Mutating a nanobody against a barstar family protein

The target is a barstar family protein from an uncultured Friedmanniella species. Its site spans helices and loops and mixes acidic, basic and aromatic side chains.

Target sequence: MAGEEPGADGLTWLEPDQLGEALALWRAEHPEGTVLELRGERAADRSAFFDEAATAWSLPSWFGRNWDALYDALNDLSWLDRPACLLVVHRADRLLRDSPEQREVLLRVLADASRRWADNPGPGTFTTLLVTDGDTAGG

Starting nanobody: DVQLQASGGGSVQAGGSLRLSCVASQNISDFRGIGWYRQVPGSQRERVALIYKGRPDYAGSVEGRFTISRDNAKNSIYLQMNNLKPEDSAVYYCRAAGRDYYWGQGTQVTVSS

The two are predicted to dock like this:
């Protein structure tokens, strides 16, 4: 846990100046954990999202580029070399902004995966931090 | 708890072949992420081959030369390495992962030019 409570959507949204402390707390709790990153400004549509995720998260080259495959993978994590995982989405206000319906699906996938891991803890975990640059707080 | 024992490393000249074996202490059919990783001193551990949900994937640097396989009846994971190059020299580690992650001890592969 990064020390923040999930919001009404089951996700943890941070301002950029909150990220450093959240990372430090998470790393202290998970010294052997993996931090995955996603740059929201590079993931404006579905194709760009999966391109960014495939590289940044080391997904298999054959990985199915659909939300059901992603959800199954996030509830498994066994392609990663470590069981504890923190996903940091930078510029999350830009994530899938060209595909609003798919943005809502992704956010639900992330929230559901995070809740499933929290409900069934073991050596693995999955936590998401969505970092905005402040101008999505009005939306 | 699963224990993994890797073997098959050694020295070989460039162009040669080696077959790595990794024996698990118990049934590995439930593990969705079975892989081989390698590490050169001073570098991060690199995934070279993975079977994830039954389907193999390879790092680009070894594709076409390495083949990962598993034999569930023998609780074993294999890495066939052909056309070896000096840059393949590393300590190789096997891994079995599901909700829990298990690593074998390293086995040294040295490829001389």
């Amino acid at each position: 846990m990064a020390g923040e409570e999930p919001g009404a959507d089951g996700l943890t949204w941070l301002e950029p100046d909150q990220l450093g402390e959240a990372l430090a707390l998470w790393r202290a709790e998970h010294p052997e954990g993996t931090v995955l990153e996603l740059r929201g400004e590079r993931a404006a549509d579905r194709s760009a999202f999966f391109d960014e995720a495939a590289t940044a998260w080391s997904l298999p080259s054959w990985f199915g580029r659909n939300w059901d495959a992603l959800y199954d993978a996030l509830n498994d994590l066994s392609w990663l070399d470590r069981p504890a995982c923190l996903l940091v989405v930078h510029r999350a206000d830009r994530l899938l902004r060209d595909s609003p319906e798919q943005r809502e699906v992704l956010l639900r996938v992330l929230a559901d995966a995070s809740r499933r891991w929290a409900d069934n803890p073991g050596p693995g975990t999955f936590t998401t931090l969505l970092v905005t640059d402040g101008d999505t707080a009005g939306g | 708890d699963v224990q993994l024992q890797a073997s098959g490393g050694g020295s070989v000249q460039a162009g040669g072949s080696l077959r790595l074996s990794c024996v698990a202490s118990q049934n590995i059919s439930d593990f969705r992420g079975i892989g081989w990783y390698r590490q050169v001193p001073g570098s991060q551990r690199e995934r070279v081959a993975l079977i994830y949900k039954g389907r193999p994937d390879y790092a680009g640097s070894v594709e076409g030369r390495f083949t990962i396989s598993r034999d569930n009846a023998k609780n074993s994971i294999y890495l066939q390495m052909n056309n070896l190059k000096p840059e393949d020299s590393a300590v190789y580690y096997c891994r079995a992962a599901g909700r829990d992650y298990y690593w074998g001890q390293g086995t040294q592969v040295t490829v001389s030019s």

All structures and binding effects here are computed, not measured. Numbering is sequential along each chain, not by an antibody scheme. Mutations are in the binder, and each variant is built on and compared with the reference, the best design so far.

1. Tyrosine 52 to phenylalanine and proline 56 to leucine both alter CDR2. Tyr52 lies against target Pro60, Trp62, Asp76, Ser78 and Trp79 and hydrogen-bonds to Asp76; the Pro56 backbone bonds to target Trp62. The variant is far less likely to bind, by the model, and no reliable complex emerges. Losing the hydroxyl or the proline's rigidity could be responsible.

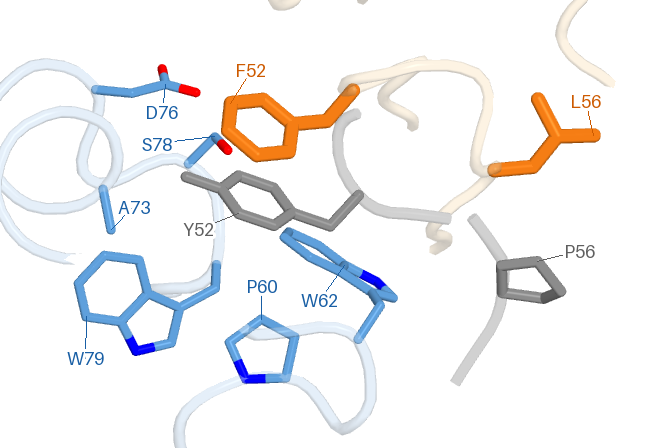
Tyrosine 52 to phenylalanine and proline 56 to leucine by target Pro60, Trp62 and Asp76, with old side chains gray, new ones orange and target residues blue. Here and below, any dashes link polar atoms that lie close in one sampled model; the text counts only contacts that most of the models share.

2. Tyrosine 52 to phenylalanine now accompanies tyrosine 101 to glycine. In CDR3, Tyr101 hydrogen-bonds to the backbone of target Leu77 and Ser78 and covers Ser78 and Leu80 through Pro83. Predicted affinity falls sharply, and the binder's placement is uncertain. Glycine removes a broad contact surface, a plausible cause.

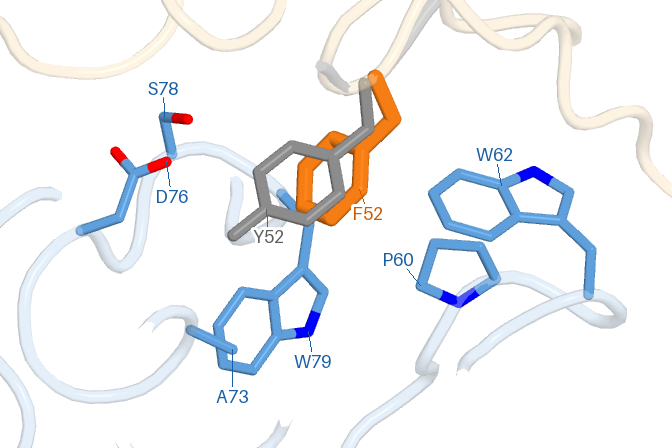
Tyrosine 52 to phenylalanine, on the reference pose, by target Trp62, Asp76 and Trp79.

3. Tyrosine 52 to arginine replaces the ring beside the target's tryptophans, while arginine 99 to lysine alters a CDR3 residue touching target Trp117, near the like-charged Arg116. A much weaker binder is expected, with no dependable pose. A flexible, charged chain probably suits the aromatic patch poorly.

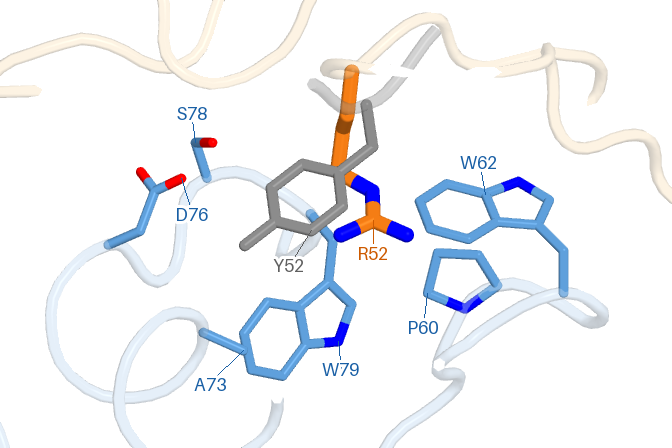
Tyrosine 52 to arginine, on the reference pose, by target Pro60, Trp62 and Trp79.

4. Arginine 55 to tryptophan and tyrosine 101 to aspartate change residues resting on target Trp62 and the Leu77–Pro83 loop, respectively. The pair is expected to hurt badly, leaving the complex unresolved. Target Asp81 and nearby backbone carbonyls may repel the new carboxylate.

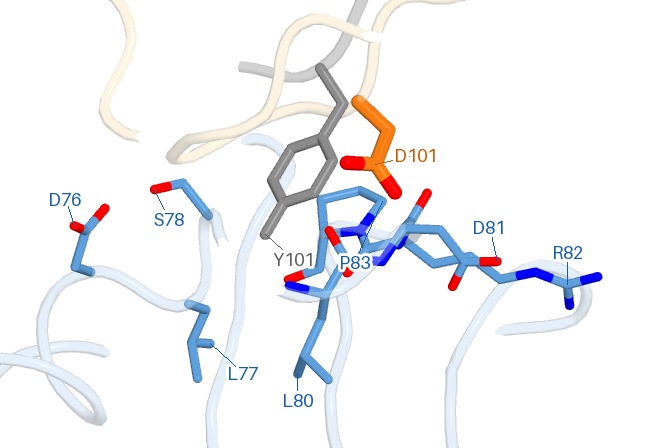
Tyrosine 101 to aspartate, on the reference pose, by target Leu77 through Pro83.

5. Glycine 98 to serine, at a position grazing target Asp76 and Ser78, joins tyrosine 101 to isoleucine on that same loop. Predicted affinity falls. The Ser98 backbone gains a hydrogen bond to target Ser78, while binder Gly33 loses one. Ile101 still touches target Asp81, Arg82 and Pro83, but lacks tyrosine's hydrogen bonds, which may explain the decline.

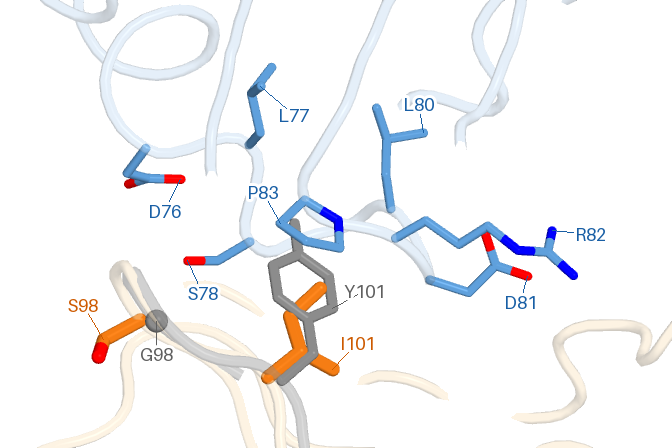
Tyrosine 101 to isoleucine and glycine 98 to serine by target Ser78, Asp81 and Pro83.

6. Tyrosine 52 to asparagine and arginine 99 to serine shorten the side chains meeting target Trp62, Trp79 and Trp117. By the model, binding becomes much less likely, and no convincing arrangement appears. Any relief of repulsion from target Arg116 is perhaps outweighed by lost packing.

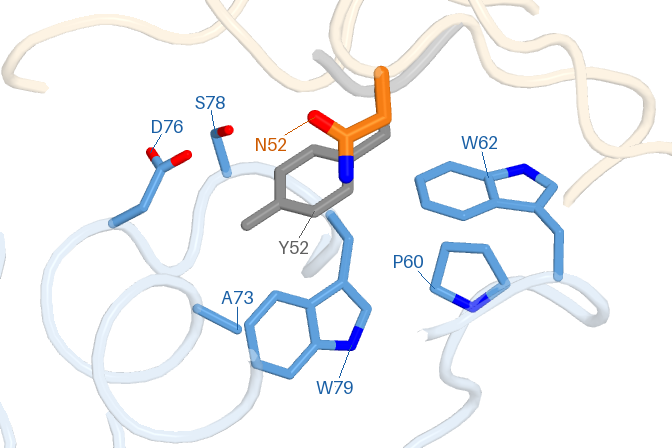
Tyrosine 52 to asparagine, on the reference pose, by target Trp62, Asp76 and Trp79.

7. Glycine 33 to tyrosine alters a CDR1 residue whose backbone bonds to target Ser78; leucine 50 to aspartate alters a CDR2 contact with target Trp79. Predicted affinity drops steeply, with no trustworthy pose. The new ring may crowd the interface, and burying a charge against tryptophan is usually costly.

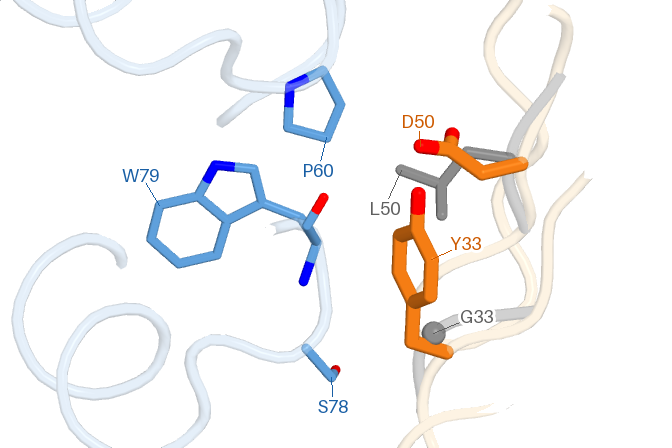
Leucine 50 to aspartate and glycine 33 to tyrosine, on the reference pose, by target Ser78 and Trp79.

8. Arginine 32 to threonine replaces a CDR1 residue salt-bridged to target Asp72 and Asp76, and alanine 97 to glycine trims a contact with target Ser78. This variant is expected to be a stronger binder, and both mutations enter the reference. Thr32 hydrogen-bonds to target Asp76 and Ser78, Gly97 only brushes Ser78, and binder Arg95 gains contact with target Asp81. Binder Tyr52 loses its bond to Asp76, and binder Lys53 its bridge to Asp72. Smaller side chains may allow closer seating, but neither mutation is tested alone.

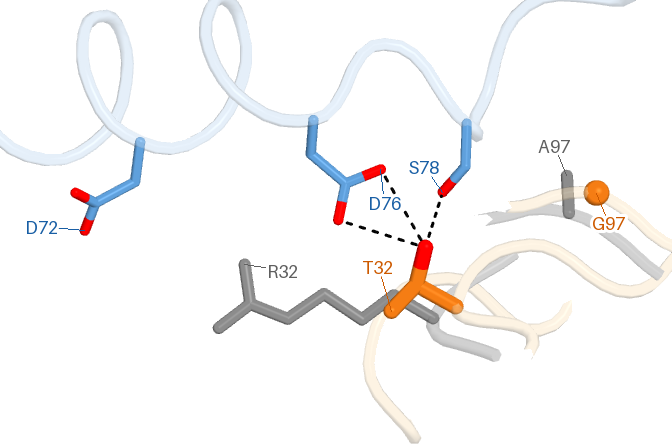
Arginine 32 to threonine and alanine 97 to glycine by target Asp72, Asp76 and Ser78.

9. Arginine 55 to alanine cuts back a contact with target Trp62. Aspartate 57 to arginine changes a residue that touches target Pro60 and hydrogen-bonds to both the backbone and side chain of target Ser61. The variant is expected to bind far more weakly, and its position is unsettled. Arginine probably cannot replace aspartate as a compact hydrogen-bond acceptor.

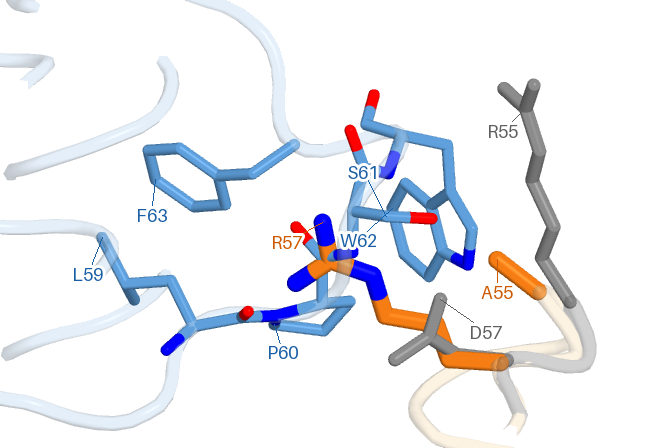
Aspartate 57 to arginine and arginine 55 to alanine, on the reference pose, by target Pro60, Ser61 and Trp62.

10. Glycine 98 to serine, beside target Asp76 and Ser78, comes with tyrosine 101 to arginine. In this reference, Tyr101 simply rests on target Asp81, Arg82 and Pro83. Predicted affinity rises, and both mutations are carried forward. Arg101 keeps that packing and adds hydrogen bonds to the backbone of target Leu77 and Leu80, while Ser98 makes little contact. A long donor reaching the loop's carbonyls is the likely, though unisolated, benefit.

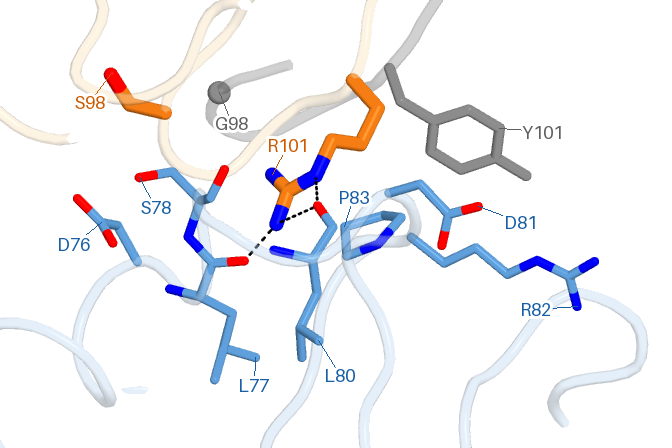
Tyrosine 101 to arginine and glycine 98 to serine by target Leu77, Leu80 and Asp81.

11. Aspartate 57 to isoleucine replaces the hydrogen-bond partner of target Ser61, and glycine 97 to methionine enlarges a residue skimming target Ser78. The mutations are expected to hurt greatly, and no credible complex forms. Isoleucine's side chain cannot hydrogen-bond, and methionine may lack room.

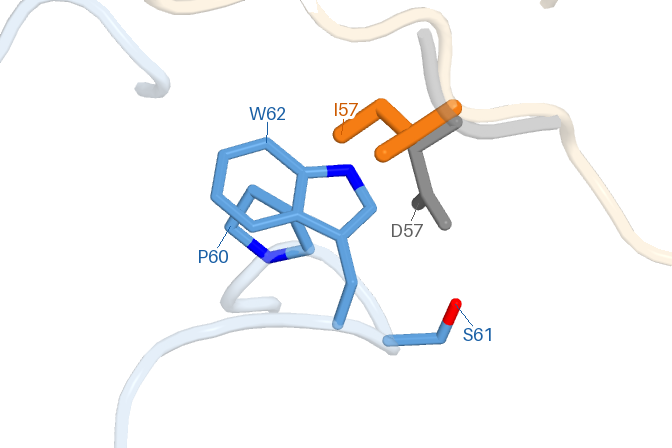
Aspartate 57 to isoleucine, on the reference pose, by target Pro60, Ser61 and Trp62.

12. Glycine 33 to serine changes a residue now just grazing target Ser78; arginine 101 to isoleucine replaces the donor to target Leu77 and Leu80. Binding is far less likely, by the model. Ser33 hydrogen-bonds to Ser78, but binder Thr32 loses its own bond there, and Ile101 touches only Ser78. The lost grip on the loop probably matters most.

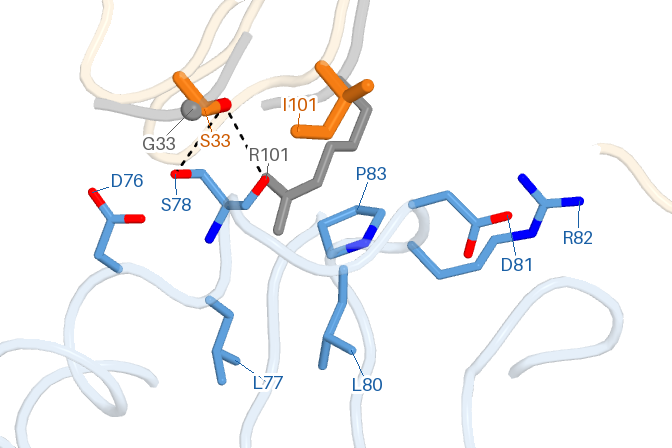
Arginine 101 to isoleucine and glycine 33 to serine by target Leu77, Ser78 and Leu80.

13. Tyrosine 52 to phenylalanine pairs with arginine 95 to glutamine. Tyr52 sits against target Pro60, Trp62, Ala73, Ser78 and Trp79, and Arg95 hydrogen-bonds to the backbone of target Ser78 and Leu80. A weaker binder is expected. Phe52 preserves the ring's packing and adds target Asp76, whereas Gln95 makes no lasting contact, suggesting that glutamine is too short.

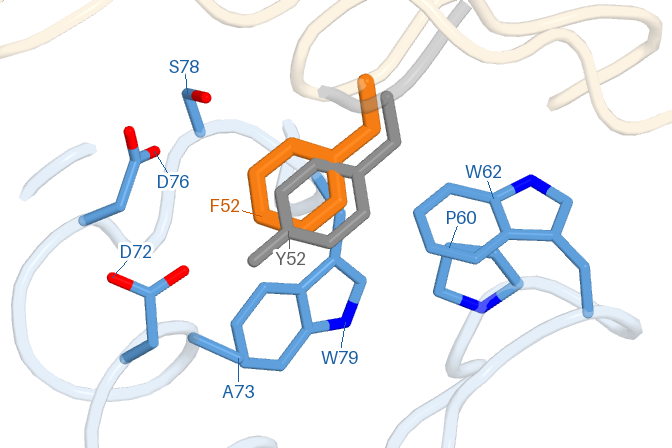
Tyrosine 52 to phenylalanine by target Pro60, Trp62, Ala73 and Trp79.

14. Arginine 55 to tryptophan, against target Trp62, accompanies serine 98 to histidine, at the fringe of target Asp76 and Ser78. Predicted affinity falls a long way. Both new residues keep the same partners, and binder Arg101 gains contact with Ser78, so the contacts do not explain the loss.

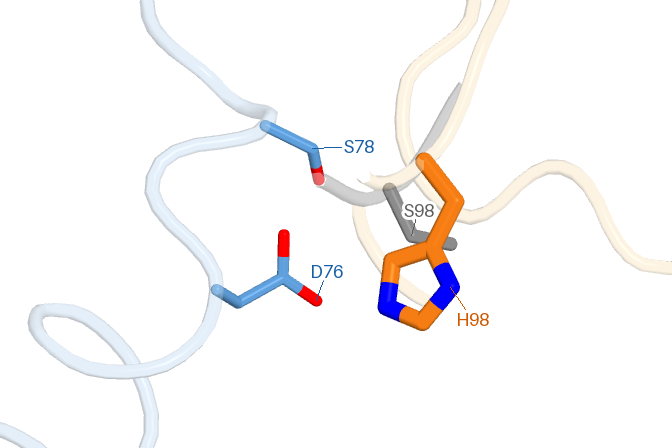
Serine 98 to histidine by target Asp76 and Ser78.

15. Glycine 33 to alanine adds a methyl beside target Ser78, and arginine 95 to serine shortens the donor to target Ser78 and Leu80. The pair is expected to hurt. Ala33 touches Ser78, but Ser95 has no stable partner. Binder Arg101 trades its bond to target Leu77 for one to Ser78 and leaves Asp81 and Arg82. Arg95 may therefore help hold the whole loop in place against the binder.

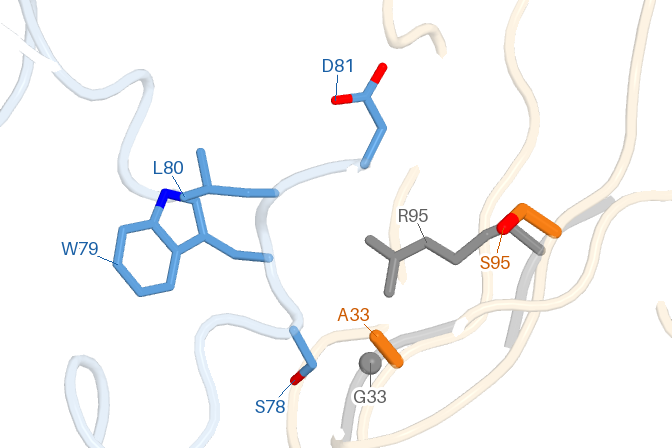
Arginine 95 to serine and glycine 33 to alanine by target Ser78, Leu80 and Asp81.

The best design is variant 10, carrying Thr32, Gly97, Ser98 and Arg101. It is predicted to bind far more strongly than the starting nanobody, with a confidently modelled interface.

Final sequence: DVQLQASGGGSVQAGGSLRLSCVASQNISDFTGIGWYRQVPGSQRERVALIYKGRPDYAGSVEGRFTISRDNAKNSIYLQMNNLKPEDSAVYYCRAGSRDRYWGQGTQVTVSS

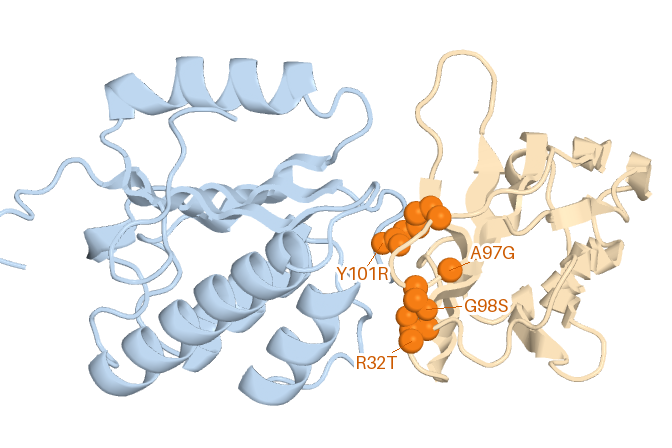
The final complex, with target pale blue, binder pale orange and side chains differing from the start as orange spheres.

The predictions favor long hydrogen-bond donors, binder Arg95 and Arg101, facing the backbone of target Leu77, Ser78 and Leu80. They also favor an aromatic ring at binder 52 and leucine at 50 against the target's Pro60, Trp62 and Trp79 patch, an acceptor at 57 for target Ser61, and a small polar residue at 32 for target Asp76 and Ser78. Designs fare best in the model with glycine at binder 33 and 97 and arginine retained at 55. The changes to avoid appear to be bulk near target Ser78, acids at binder 50 or 101, and shortening either loop-binding arginine. Because every mutation comes in a pair, each single-position preference remains an inference.